Antibody recognition of a MafI family immunity protein

The target is a MafI family immunity protein from Pseudomonadota.

Target sequence: MDTLTRDEVFEIVGELDDAILLDLIATGATYGELLEACTWLSSDDAMGEILEHPPQGRVAELCDILSRMDWPDERD

Starting antibody Fv, with heavy (HC) and light (LC) chains each numbered sequentially: VH: QVQLVQSGAEVKKPGASVKVSCKAFGYKRKFNQIHWVRQAPGQGLEWVGWIFGRFSAKRYAQKFQGRVTMTRDTSISTAYMELSRLRSDDTAVYYCARLSTPAPGELDSWGQGTMVTVSS VL: DIQMTQSPSSVSASVGDRVTIACQASQYISDNLNWYQQRPGKAPQLLIYAASNLHSGVPSRFSGSGSGTDFTLTINSLQPEDFATYYCQQYENFSATFGGGTKLEIK

Modelled complex:
Amino acid sequence: MDTLTRDEVFEIVGELDDAILLDLIATGATYGELLEACTWLSSDDAMGEILEHPPQGRVAELCDILSRMDWPDERD
Amino acid sequence: QVQLVQSGAEVKKPGASVKVSCKAFGYKRKFNQIHWVRQAPGQGLEWVGWIFGRFSAKRYAQKFQGRVTMTRDTSISTAYMELSRLRSDDTAVYYCARLSTPAPGELDSWGQGTMVTVSS
Amino acid sequence: DIQMTQSPSSVSASVGDRVTIACQASQYISDNLNWYQQRPGKAPQLLIYAASNLHSGVPSRFSGSGSGTDFTLTINSLQPEDFATYYCQQYENFSATFGGGTKLEIK
Repeated sequence: MDTLTRDEVFEIVGELDDAILLDLIATGATYGELLEACTWLSSDDAMGEILEHPPQGRVAELCDILSRMDWPDERD
Repeated sequence: QVQLVQSGAEVKKPGASVKVSCKAFGYKRKFNQIHWVRQAPGQGLEWVGWIFGRFSAKRYAQKFQGRVTMTRDTSISTAYMELSRLRSDDTAVYYCARLSTPAPGELDSWGQGTMVTVSS
Repeated sequence: DIQMTQSPSSVSASVGDRVTIACQASQYISDNLNWYQQRPGKAPQLLIYAASNLHSGVPSRFSGSGSGTDFTLTINSLQPEDFATYYCQQYENFSATFGGGTKLEIK
């Protein structure tokens, strides 16, 4: 039931802009929900899968927030 | 089509360490999760842990805590598993496997395996 | 830790037979259950994900069912290439746990 802390976000995601960090925490999500969101974003063709089998609730919100990041090494 | 290519077979003595590499080809997205699974001769599959390619989180099976270290180098799309203080029952084929869609946790791409033999 | 129990550990069958393999989780895992096929000397290959969905390219003679704790892999009309070892695997708790395997042998 514990909501995300700054240290937990750093542990899972790594370094982030403060605005993104605060948005993640503001969702009220848990450690496990952030891990699940990262797992969704770690798959090939995640956009196609979101359309067919979308994540729900806070996991979906976390995915949206994390997707605003410009992640290096991403192929387009 | 994702392809995972692992480093070659290793022969080690008890007490040594081994580092196995897994290079990924054909990724559409940078965000990936690499699992490590081993199989002792004639035995079943045993999960060792996973590491994200992009994010910082990783997880090790309790059995391997303190002996396994997983790292990656995203610039060359390569994941590594290092197992220390080797003993004879660590003899196994070590596979890397990739998480795929549509559900978290499914392993749809596997490397060819790396045989690690630990003998005196 | 979630334990996965497969049964039977081995089964002998003939080409054309129908075979059923069971997998039981020690606690509720919803439909977070995958099935893999492993031929001798090869890496495992995904057959079924989320209990019942066929992975791309898997023949329709394979099917999966179940939810919660009890799951079944069924192979209808066995073919020579189906003689392999089959594993279930859970991912409910962000750790993967495999069943002990079921070896399917030619009778």

The structures here are computed, so every effect on binding is a prediction rather than a measurement.

The first variant, HC F52T in CDR-H2, is predicted to weaken binding greatly. In the starting design the phenylalanine lies against C38, T39 and S42 of a target helix. With threonine, the antibody has no reliable placement on the target. A short, branched side chain probably cannot cover the surface that the ring does. The starting sequence remains the working design.

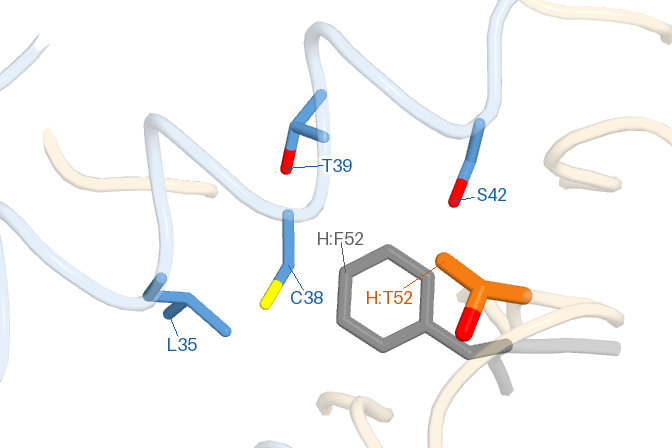
HC F52T beside target L35, C38, T39 and S42, with the old side chain in gray, the new one in orange and target residues in blue. These views use one predicted model apiece and draw its polar contacts as dashes; the discussion ignores those that don't recur across predictions.

A variant pairing HC K30R in CDR-H1 with HC A57H in CDR-H2 is much less likely to bind, by the model. HC K30 rests against target E74, while HC A57 touches target I12 and forms main-chain hydrogen bonds with E11 and I12. The edited complex is too uncertain to interpret. Histidine may crowd the closely paired backbones, but either edit could be responsible, and neither is kept.

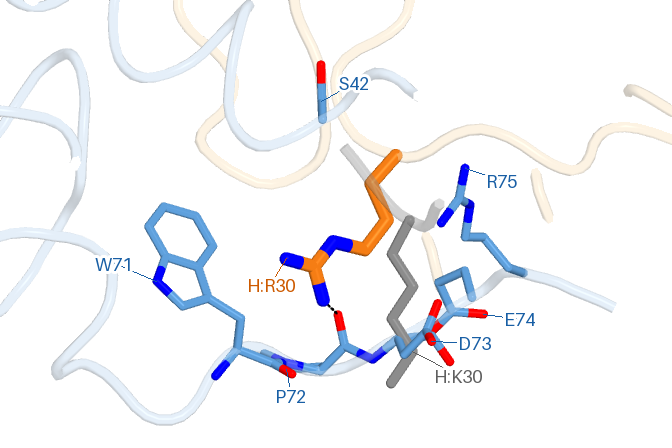
HC K30R near target S42 and the stretch from W71 to R75.

With HC F31Y in CDR-H1 and HC F55Y in CDR-H2, predicted binding is sharply reduced. HC F31 only grazes target S42 and E74, whereas HC F55 sits among target V13, C38, L41 and W71. Each edit adds just a hydroxyl, yet no dependable binding mode emerges. Burying a polar group in the nonpolar surroundings of HC position 55 is a plausible cost, although this pair cannot establish it. Both edits are dropped.

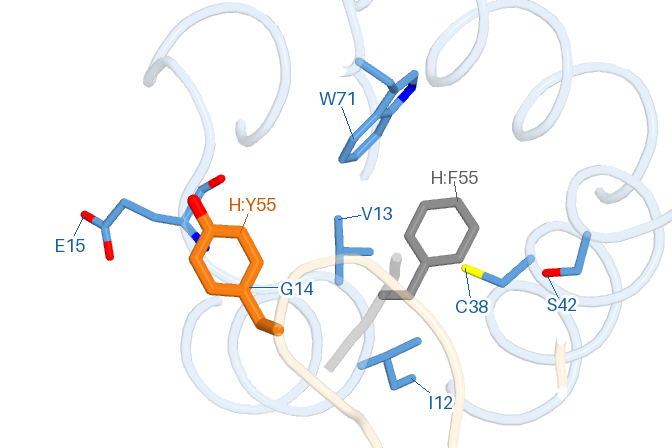
HC F55Y, laid onto the earlier design's pose, with target V13, C38, S42 and W71.

HC K30S is predicted to strengthen binding. The lysine's contact with target E74 gives way to a glancing contact between serine and target D73, and HC T101 in CDR-H3 loses its contact with target E49. These changes do not explain the gain, though a small residue may let CDR-H1 settle more easily. This variant becomes the working design.

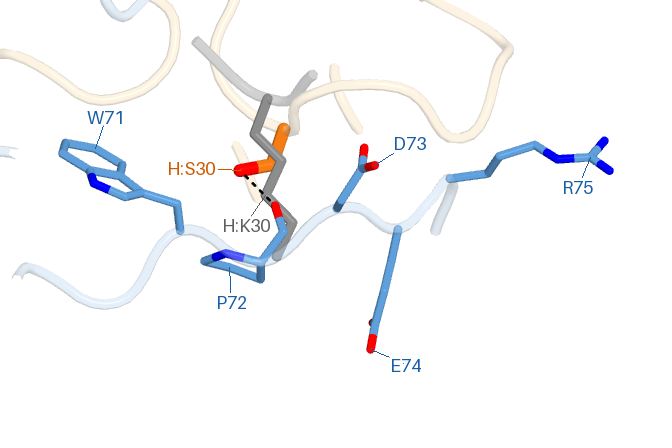
HC K30S beside target P72, D73 and E74.

The modelled interaction gets much weaker with HC P102D in CDR-H3. In the working design the proline lies against target T39 and W40; the aspartate variant cannot be placed with confidence. The edit replaces a compact, nonpolar ring that restrains the loop with a negative charge, which probably suits this acidic target poorly. Proline stays.

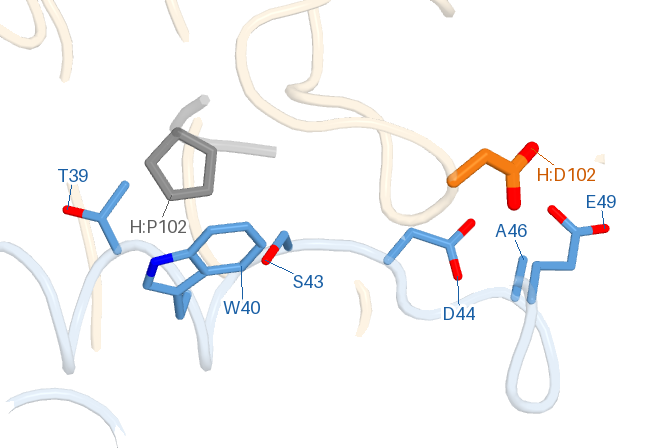
HC P102D, laid onto the earlier design's pose, with target T39, W40, D44 and E49.

HC S56T in CDR-H2 is predicted to be severely damaging. The serine pairs its main chain with target I12 and V13 and also hydrogen-bonds to the backbone of G14. Threonine bonds instead to the backbone of target E11, and the antibody shifts. HC R54 gains a bond to the target P72 backbone, and HC A57 and HC T74 meet target E11 and E74, respectively. However, HC F52 leaves target S42, HC R54 leaves target W71, and HC A57 loses its main-chain bond to target I12. In this setting, the extra methyl group appears to push CDR-H2 out of register. The working design is unchanged.

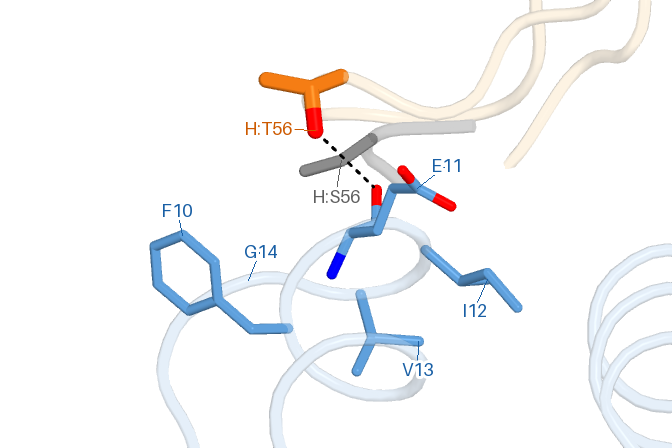
HC S56T alongside target F10, E11, I12, V13 and G14.

HC R54K, also in CDR-H2, is less likely to bind, by the model. Arginine lies against target W71, while lysine gives up that contact and hydrogen-bonds to the backbone of target L41. Since both are positive, the difference probably lies in shape: a flat guanidinium group offers an indole ring more surface than an amine does. Arginine is retained.

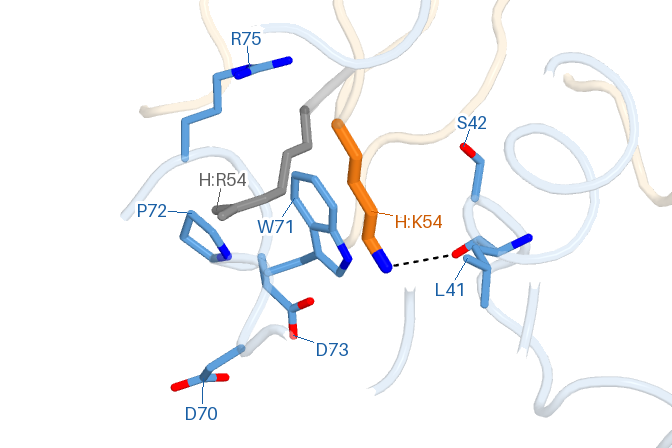
HC R54K with target L41, S42, D70, W71 and P72.

Combining HC K28R in CDR-H1 with HC P102Y is predicted to weaken binding substantially. HC K28 only brushes target D44, D73 and E74, and HC P102 sits against target T39 and W40. The variant yields no trustworthy arrangement of the complex. Tyrosine may be too bulky for the proline's place, but its effect cannot be separated from that of the arginine. The pair is set aside.

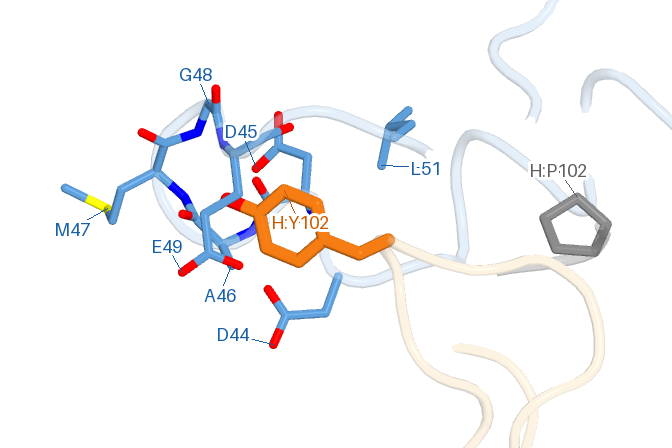
HC P102Y, laid onto the earlier design's pose, with target residues D44 to E49 and L51.

With HC F31R and HC S56T together, predicted binding is greatly improved. Where phenylalanine only grazes target S42, HC R31 hydrogen-bonds to the target L41 backbone and uses its own backbone to bond to S42. It also lies against target S42, W71 and E74, forming a salt bridge with the glutamate. HC T56 keeps the main-chain pairing with target I12, bonds to the backbones of F10, E11, I12 and G14, and rests on V13 and G14. HC F55 additionally reaches target M69.

Because HC S56T alone is predicted to be damaging in the same working design, HC F31R accounts for the reversal. Arginine may anchor the antibody so that threonine can fit without displacing CDR-H2. Whether threonine then does better than serine is untested. Both edits enter the working design.

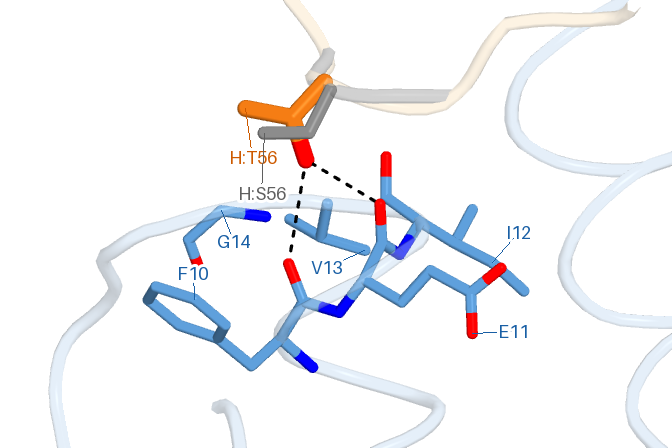
HC S56T in the paired variant, with target residues F10 to G14.

HC F52W makes the antibody far less likely to bind, by the model. The phenylalanine now spans target L35, C38, T39 and S42, and tryptophan leaves the complex without a well-defined arrangement. Taken with the threonine variant, this suggests a site that needs a substantial nonpolar side chain but has little room for a fused ring. Phenylalanine stays.

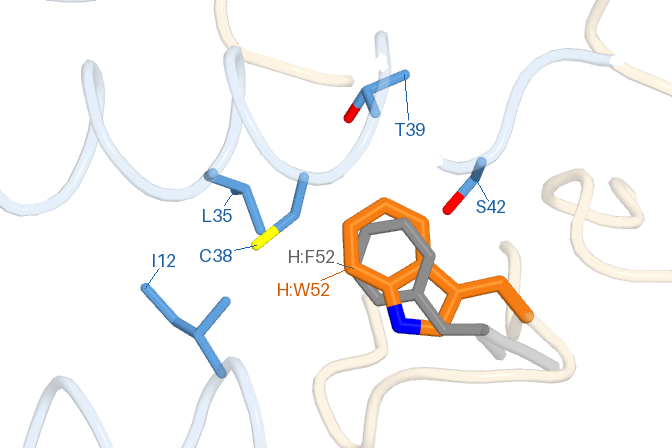
HC F52W with target I12, L35, C38, T39 and S42.

The combination of HC R54K and HC F55L is predicted to be highly damaging. HC R54 bonds to the target D70 backbone and leans on W71, while HC F55 contacts target V13, C38, L41, M69 and W71. The new contacts cannot be assigned reliably. Both edits remove flat groups from beside target W71, which may explain the loss. Lysine alone already lowers predicted binding in an earlier design, so leucine's share is uncertain. Neither edit is adopted.

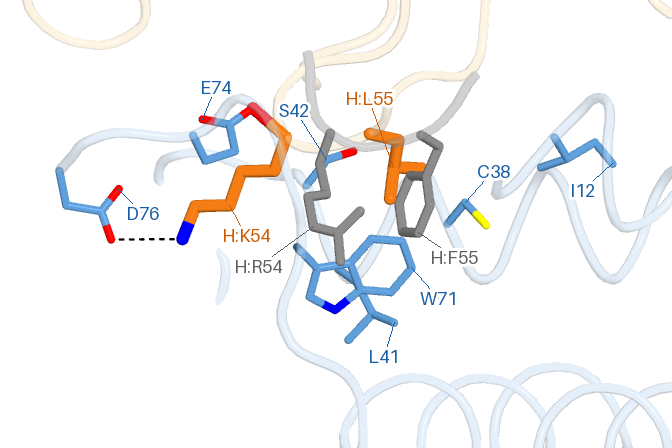
HC R54K and HC F55L with target C38, L41, S42 and W71.

The modelled interaction gets stronger with HC K28R and HC N32Q, both in CDR-H1. HC K28 has no persistent partner in the working design, but arginine hydrogen-bonds to the target S43 backbone, lies against D44 and bonds through its own backbone to E74. HC Q32 skims target S42, as asparagine does, and also D44. Nearby, HC R29 gains a bond to the target R75 backbone, and HC S30 gains packing and a backbone hydrogen bond with target E74. The loop seems to engage more fully as a whole, although neither edit can be credited alone. Both are carried forward.

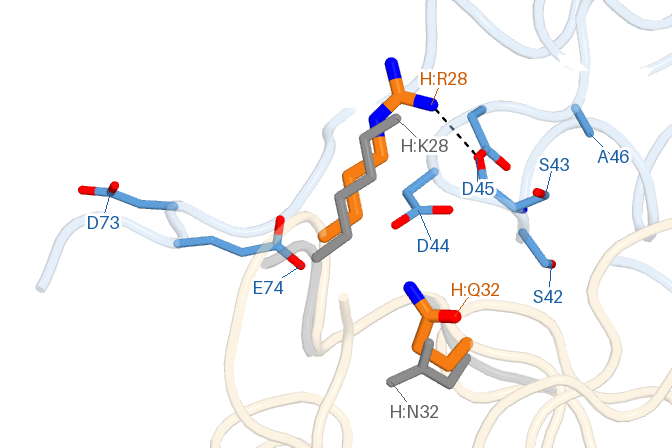
HC K28R and HC N32Q with target S42, S43, D44, D73 and E74.

For HC Q32N combined with HC F55V, predicted binding is greatly reduced. The first edit restores asparagine at a position only lightly touching target S42 and D44. The second removes the ring from among target V13, C38, L41, M69 and W71. No convincing complex results. Valine is probably too short to fill that hollow, though the reversion may also contribute. The working design keeps glutamine and phenylalanine.

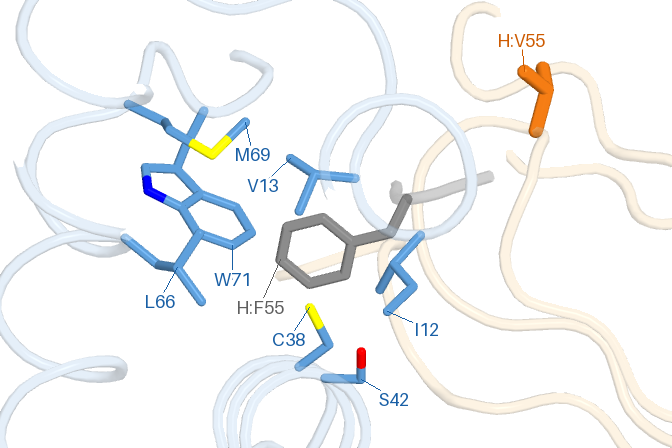
HC F55V, laid onto the earlier design's pose, with target V13, C38, L66, M69 and W71.

HC R31W together with the framework edit LC Y49L is predicted to weaken binding. Tryptophan still lies against target S42 and W71, but the hydrogen bonds to L41 and S42 disappear. So do the contacts of HC R29 with target R75, HC S30 packing with target E74, and HC F55 with target M69. Neither residue at LC position 49 contacts the target consistently. The lost bonds at HC position 31 are therefore the more direct explanation, although an indirect LC effect remains possible. Neither edit is kept.

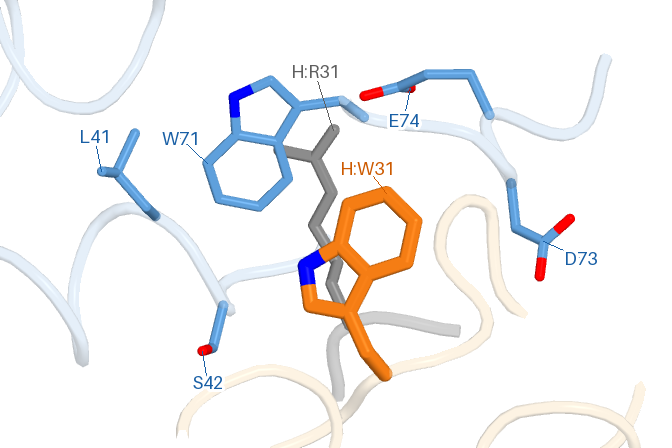
HC R31W with target L41, S42, W71 and E74.

HC F52L is predicted to be damaging. Leucine keeps the contact with target C38 but misses L35, T39 and S42. HC T56 also loses its packing against target V13, and HC P102 against target W40. Hydrophobicity alone seems insufficient here, with the breadth of the phenyl ring matching the helix better than threonine, tryptophan or leucine. The edit is discarded.

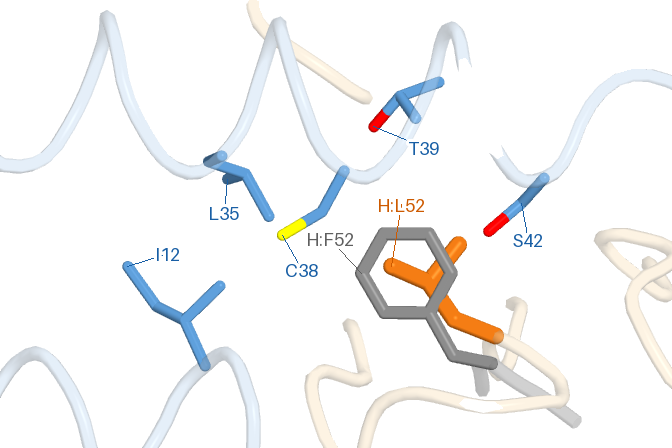
HC F52L with target L35, C38, T39 and S42.

With HC R31Y and HC T101L, the modelled interaction gets far weaker. Tyrosine retains contact with target W71 but loses the hydrogen bonds to L41 and S42. HC T101 rests on target W40, whereas leucine merely brushes S43. HC R29 also loses its bond to target R75 and its salt bridge with D76, and HC S30 loses its backbone bond to target E74. As in the tryptophan variant, CDR-H1 appears to loosen, but the CDR-H3 edit may share responsibility. Both edits are left out.

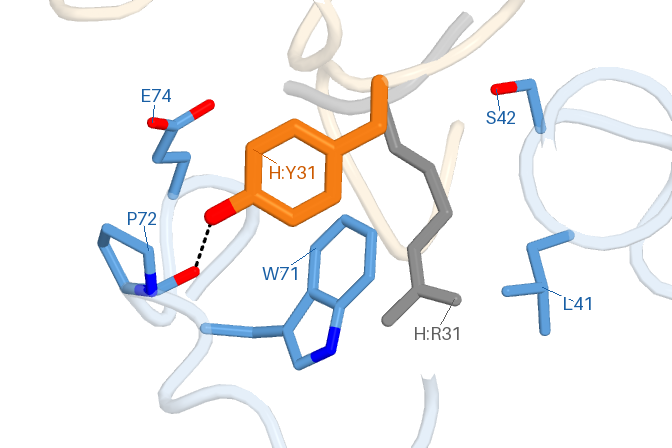
HC R31Y with target L41, S42, W71, P72 and E74.

The best design overall carries HC K28R, K30S, F31R, N32Q and S56T, with the LC unchanged. By the model, it is much more likely to bind than the starting antibody, and its interface is predicted with confidence.

Final sequence: VH: QVQLVQSGAEVKKPGASVKVSCKAFGYRRSRQQIHWVRQAPGQGLEWVGWIFGRFTAKRYAQKFQGRVTMTRDTSISTAYMELSRLRSDDTAVYYCARLSTPAPGELDSWGQGTMVTVSS VL: DIQMTQSPSSVSASVGDRVTIACQASQYISDNLNWYQQRPGKAPQLLIYAASNLHSGVPSRFSGSGSGTDFTLTINSLQPEDFATYYCQQYENFSATFGGGTKLEIK

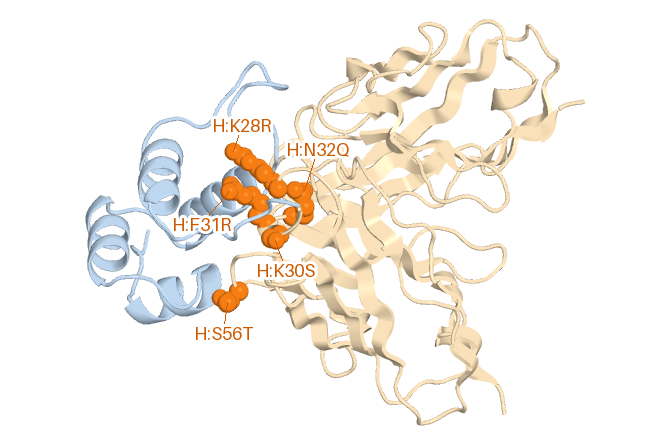
The whole final complex, with the target in pale blue, the antibody in pale orange and side chains that differ from the start as orange spheres.

For this target, the predictions favor an aromatic core in CDR-H2 bordered by hydrogen bonds to the target backbone. Phenylalanine suits HC position 52, across the helix from target L35 to S42, and HC position 55, among target V13, C38, L41, M69 and W71. Arginine is preferred at HC position 54, beside target W71. The small HC T56 and HC A57 pair with the main chain around target I12, although threonine is favored only in company with HC R31.

In CDR-H1, the predictions favor arginine at HC position 31, where it combines packing with hydrogen bonding, a small serine at HC position 30, and HC R28 together with HC Q32. Positive side chains complement the target's acidic loops, with HC R29 bridging to target D76 and HC R98 to target D44. Compact HC T101 and HC P102 cover target W40, and LC F94 lies against target G32, L35 and E36. The roles of HC R29, HC R98 and LC F94 rest on modelled contacts alone.

The predictions argue against resizing HC F52, exchanging HC R54 for lysine or placing aspartate at HC position 102. Replacing HC F55, enlarging HC A57, T101 or P102, and putting an aromatic ring in place of HC R31 also look unfavorable, though that evidence comes from paired edits.